Interviewer: The target is a polymerase beta nucleotidyltransferase domain-containing protein: MQSNNVTEKLIEKLSSAFSDFNGLYHFGSRAANTNRAESDYDYILIFEKTGYEKELEVAGIISLVEYEEDAAIDYKIFTTKGIRSIEYIRKEVNPIFINKAVDNGIYYGRI

The starting nanobody, numbered sequentially, is: QVQLVESGGGSVQAGGSLRLSCAASGSLGDNVVFGWFRQAPGKEREGVAALFTFIGKTYYANSVKGRFTVSLDNAKNTVYLQMNSLKPEDTALYYCAALVIGPTSGGRFGIERYWGQGTQVTVSA

Designer: All structures and binding changes here are computed predictions, not laboratory measurements.

Interviewer: Imagine the binder with V33S/G110D. How does its affinity compare with the start, our first reference?

Designer: Predicted affinity is far lower. Binder V33 in CDR1 rests on target L56, while G110 in CDR3 grazes target A17. The variant cannot be placed reliably, perhaps because polar side chains suit these nonpolar neighbours poorly.

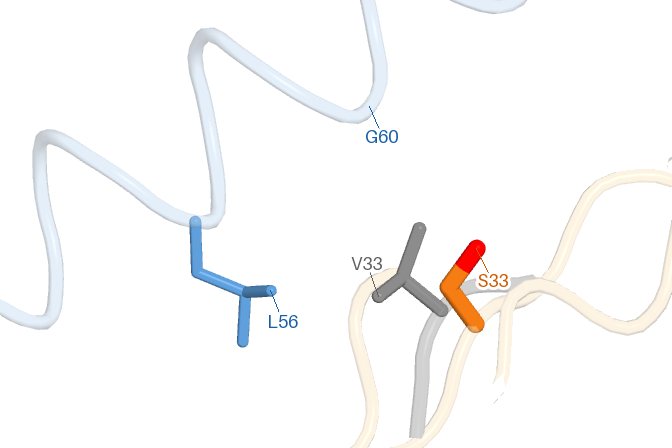
V33S overlaid on the earlier pose near target L56 and G60, with the old side chain gray, the new orange and target residues blue. Dashes in these pictures mark polar contacts in a single prediction; only those that persist from model to model count as bonds in the text.

Interviewer: Does R108N/R113K, in CDR3, tighten or loosen the modelled complex?

Designer: Neither appreciably, so the reference stays. The pose shifts, and binder N108 loses a faint contact with target S16. R113's salt bridges to target E53 and E57 give way to one from K113 to target E66, which may compensate.

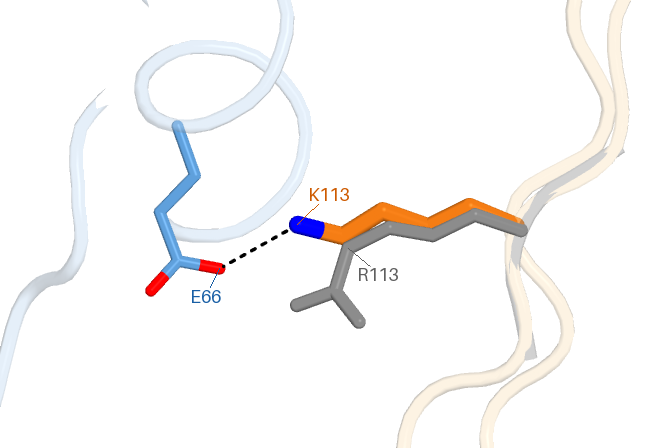
R113K near target E66, with the old binder overlaid on the new pose.

Interviewer: Would F109H/E112Y compromise the binder's hold?

Designer: Yes, severely in the prediction, leaving no dependable pose. Binder F109 in CDR3 nestles against target K13, A17, I61 and L64, with a backbone hydrogen bond to S16. Histidine may be too polar there, though E112Y, at a position without steady contact, could also contribute.

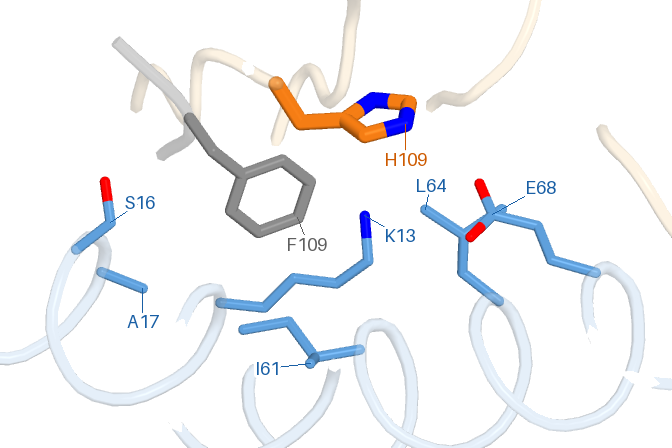
F109H among target K13, S16, A17, I61 and L64.

Interviewer: How does affinity compare with A50T/F54T, in CDR2?

Designer: It is predicted to be lower. Binder position 50 still meets target L56, but binder F52 no longer does. T54 touches target Y67, whereas F54 covered S63 and L64. Reduced hydrophobic coverage is a plausible cause.

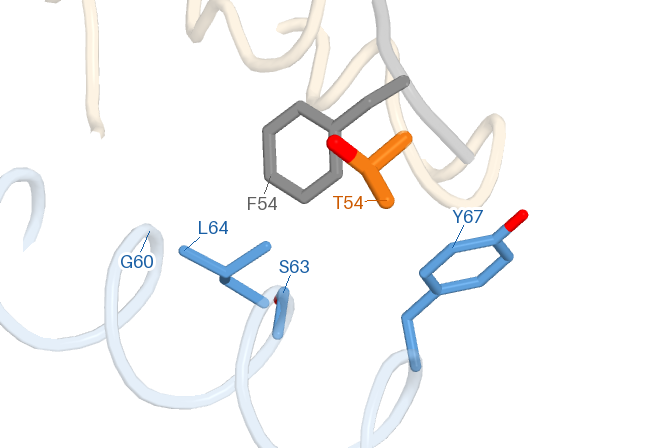
F54T beside target S63, L64 and Y67.

Interviewer: Does F52Y/F54L/F109H tighten or loosen the complex?

Designer: The modelled complex loosens greatly, and its arrangement becomes uncertain. These binder phenylalanines cover much of the target helix from L56 to L64. Adding polar groups at binder positions 52 and 109 may make that surface harder to bury.

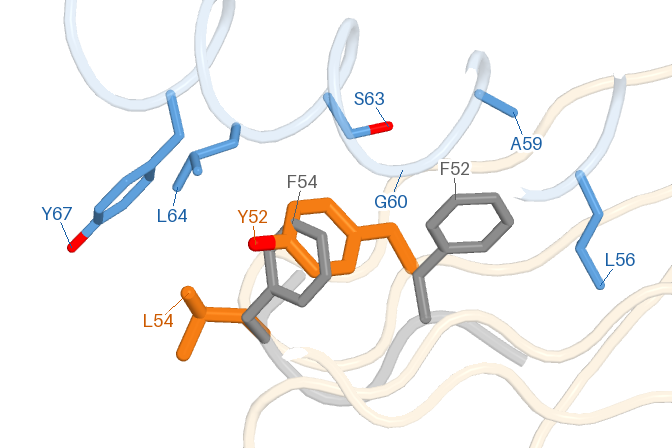
F52Y/F54L along target L56, A59, G60, S63 and L64.

Interviewer: Would F52W/F109M/R113E compromise the hold?

Designer: Yes, the expected hold is much weaker, with no trustworthy placement. Tryptophan may crowd target A59 and G60, and R113E puts a negative charge where arginine paired with target E53 and E57. The separate effects are unresolved.

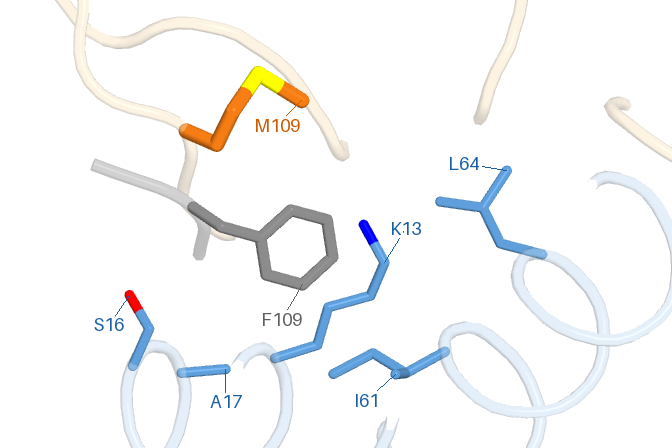
F109M overlaid on the earlier pose near target K13, A17, I61 and L64.

Interviewer: What happens to affinity with R108S/G110Y/I111Y?

Designer: Computed affinity falls. Binder I111 fits against target F18, E57 and I61. The variant sits differently, with Y111 only brushing target E66, while binder positions 108 and 110 lose their light contacts. The tyrosines may be too bulky for the original fit.

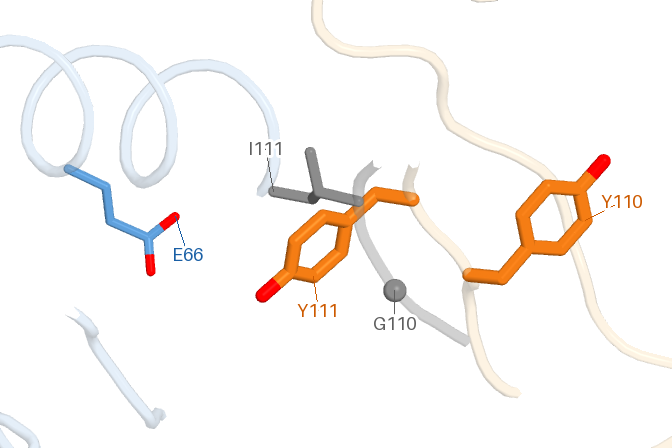
I111Y/G110Y and target E66, with the old binder overlaid on the new pose.

Interviewer: Is the complex tighter or looser with F52M/L99I/F109L?

Designer: Much looser in the model, without a credible pose. Both aromatic rings go, and binder L99, against target L56 and E57, changes its branching. All the replacements are hydrophobic, which suggests that shape matters too.

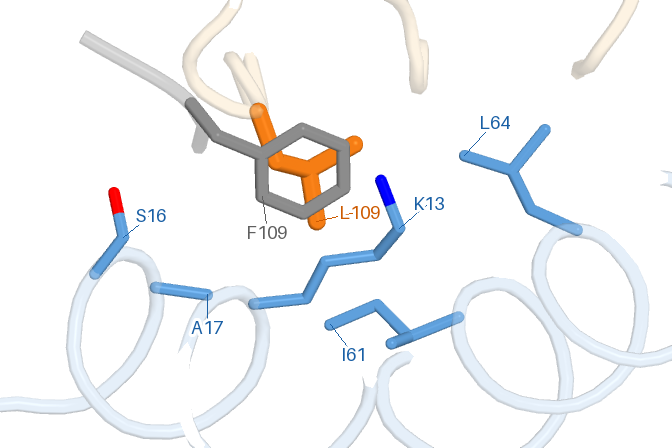
F109L among target K13, S16, A17, I61 and L64.

Interviewer: Would V33T/F109N/R113K compromise the hold?

Designer: Yes, the predicted loss is large, and no clear binding mode emerges. R113K was tolerated earlier, so suspicion falls on the polar replacements for binder V33, on target L56, and binder F109, on target I61 and L64.

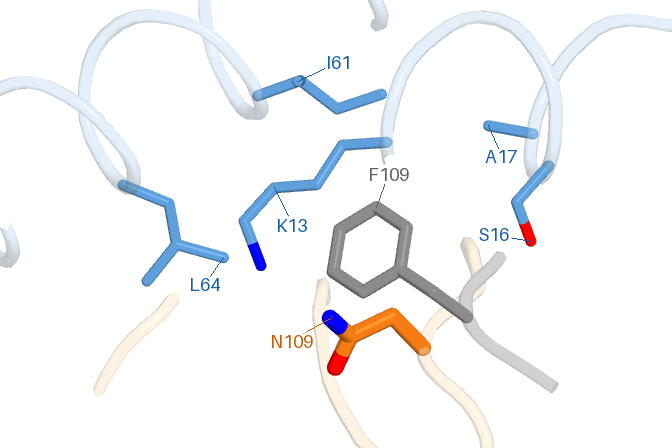
F109N among target K13, S16, A17, I61 and L64.

Interviewer: How does a G35Q/F109Y version compare in affinity?

Designer: It is predicted to fall far below the reference, with its placement unresolved. Binder G35 in CDR1 lies just within reach of target L56, so glutamine may lack room. Tyrosine keeps F109's ring but brings a hydroxyl to a largely nonpolar patch. Either could be responsible.

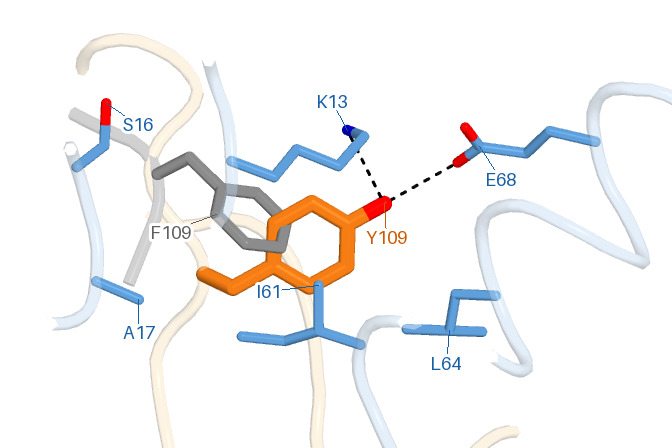
F109Y among target K13, A17, I61, L64 and E68.

Interviewer: Does G35A/F54L/F109M tighten or loosen the complex?

Designer: Neither; modelled binding is about the same, so the start remains the reference. Binder A35 still grazes target L56, and L54 meets target L64 and Y67. M109 keeps target K13, L64 and the backbone bond to S16, so methionine can serve in this combination. Binder I111 gains target A17, while binder V33 and E46 lose their packing.

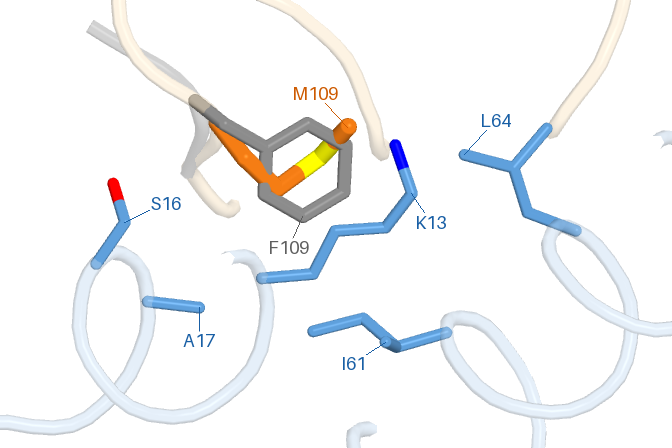
F109M among target K13, S16, A17, I61 and L64.

Interviewer: Would F54L/I55P compromise the hold?

Designer: Unlikely; the predicted hold tightens, and this becomes the reference. Binder position 54 moves from target S63 and L64 to L64 and Y67. P55 only skims target S63, whereas I55 lay against Y67. These contacts do not explain the gain. Proline may stiffen CDR2, but its effect is not isolated.

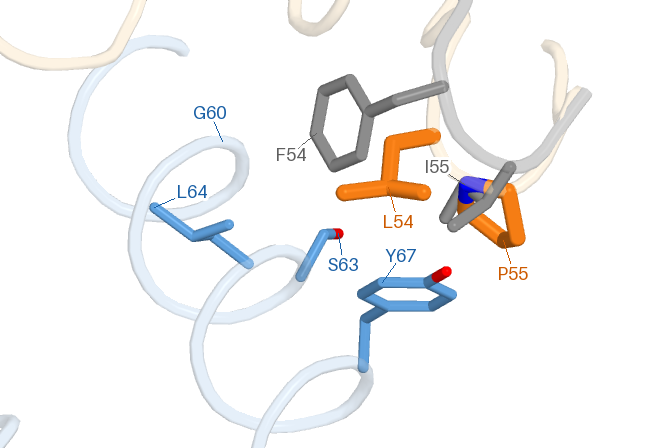
F54L/I55P beside target S63, L64 and Y67.

Interviewer: Imagine adding L99V/I111V/R113A. How does affinity compare?

Designer: Predicted affinity is higher, and all three join the reference. The valines keep their target partners: L56 and E57 for V99, and F18, E57 and I61 for V111. A113 rests on target E53, giving up arginine's salt bridge to E57.

Elsewhere, binder R45, F52 and F109 gain packing against target Y52, S63 and S16 respectively, while binder A50 and L54 lose target L56 and L64. Smaller CDR3 side chains may let the binder settle more comfortably.

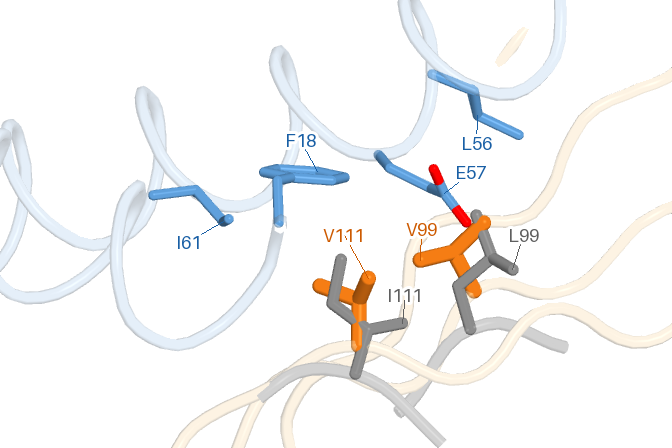
I111V/L99V beside target F18, L56, E57 and I61.

Interviewer: Does F52I/I101L/G110M tighten or loosen that complex?

Designer: It loosens the modelled complex. Binder I52 keeps target A59 and S63 but loses G60, which L101 still touches. M110 brushes target S16 instead of A17; binder V111 gains A17, and F109 loses its packing against S16. A flat ring may cover the helix at target G60 better than a branched chain.

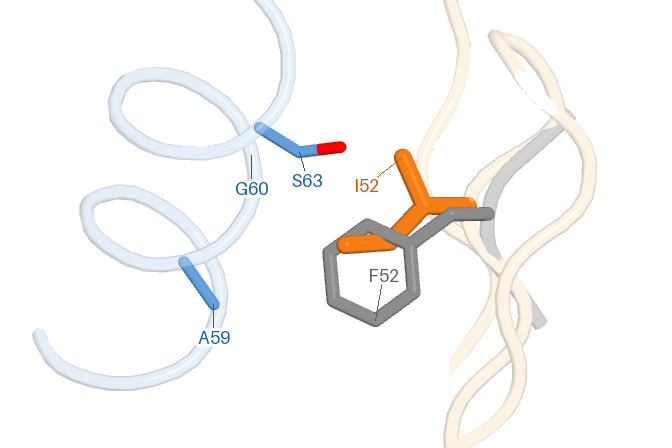
F52I beside target A59, G60 and S63.

Interviewer: Would F52Y/L54R/P55I compromise the hold?

Designer: Yes, the computed hold weakens greatly. Binder Y52 keeps target S63 but loses A59 and G60. R54 and I55 still meet target Y67, but L54's backbone hydrogen bond to target S63 disappears. The hydroxyl, the charge or the loss of proline could each unsettle CDR2.

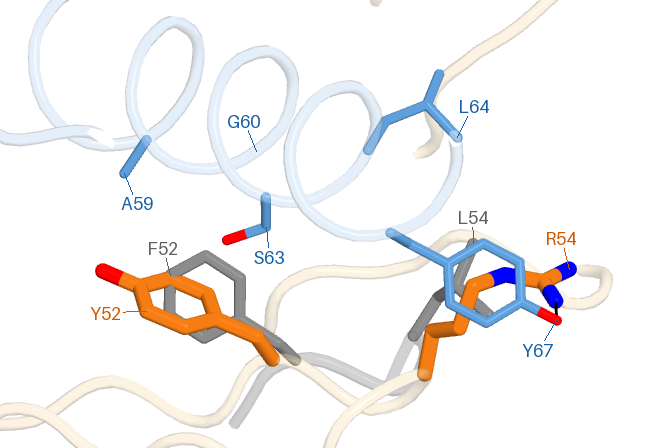
F52Y/L54R beside target A59, G60, S63 and Y67.

Interviewer: How does affinity compare with I101T/F109W?

Designer: It is predicted to be far lower, with no convincing pose. Threonine adds polarity where binder I101 covers target G60, and tryptophan may overfill F109's site by target A17, I61 and L64.

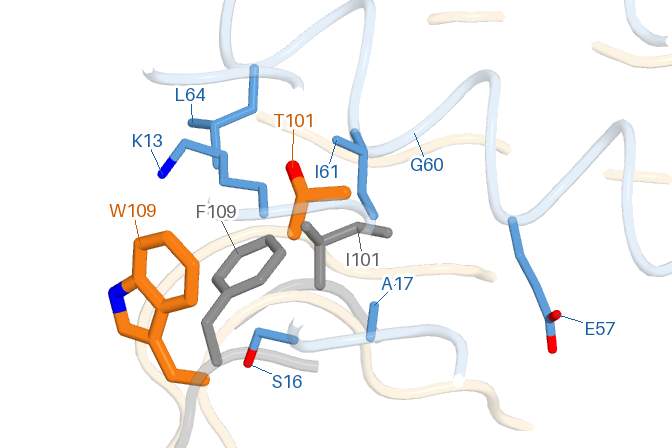
F109W/I101T among target K13, A17, G60, I61 and L64.

Interviewer: Which design is best overall?

Designer: The one carrying F54L/I55P/L99V/I111V/R113A, with a confidently modelled interface and far better predicted binding than the start: QVQLVESGGGSVQAGGSLRLSCAASGSLGDNVVFGWFRQAPGKEREGVAALFTLPGKTYYANSVKGRFTVSLDNAKNTVYLQMNSLKPEDTALYYCAAVVIGPTSGGRFGVEAYWGQGTQVTVSA

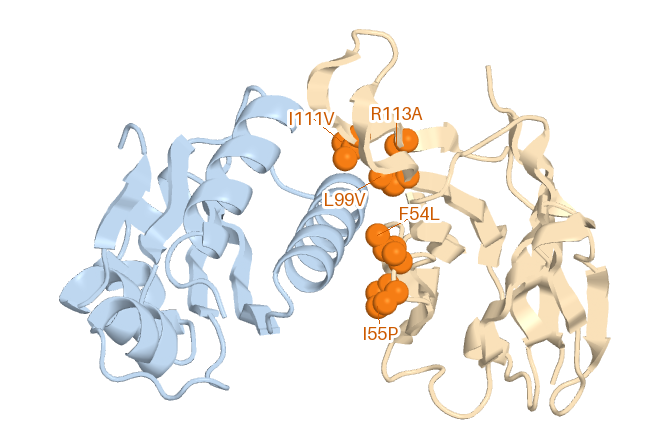
The final complex, with the target pale blue, the binder pale orange and the substituted side chains as orange spheres.

Interviewer: What does this target want from a binder?

Designer: The predictions favor closely fitted hydrophobic side chains against its helices. That means binder F109 by target A17, I61 and L64, binder F52 and I101 over target G60, and binder V33 and F37 on target L56. They favor L54 with P55 beside target Y67, and compact V99, V111 and A113 together around target E53 and E57. Polar contacts complete the fit: binder R108 with target S16, binder K57 with target E66, and binder W115 with target E53. Salt bridges from binder position 113 appear dispensable.

Because the substitutions came in groups, the cautions are inferences. On the binder, the predictions disfavor replacing F52, making V33 polar, enlarging G110 or position 111, and putting a negative charge at 113. Phenylalanine remains the favored choice at 109, where only methionine was tolerated, and only in one combination.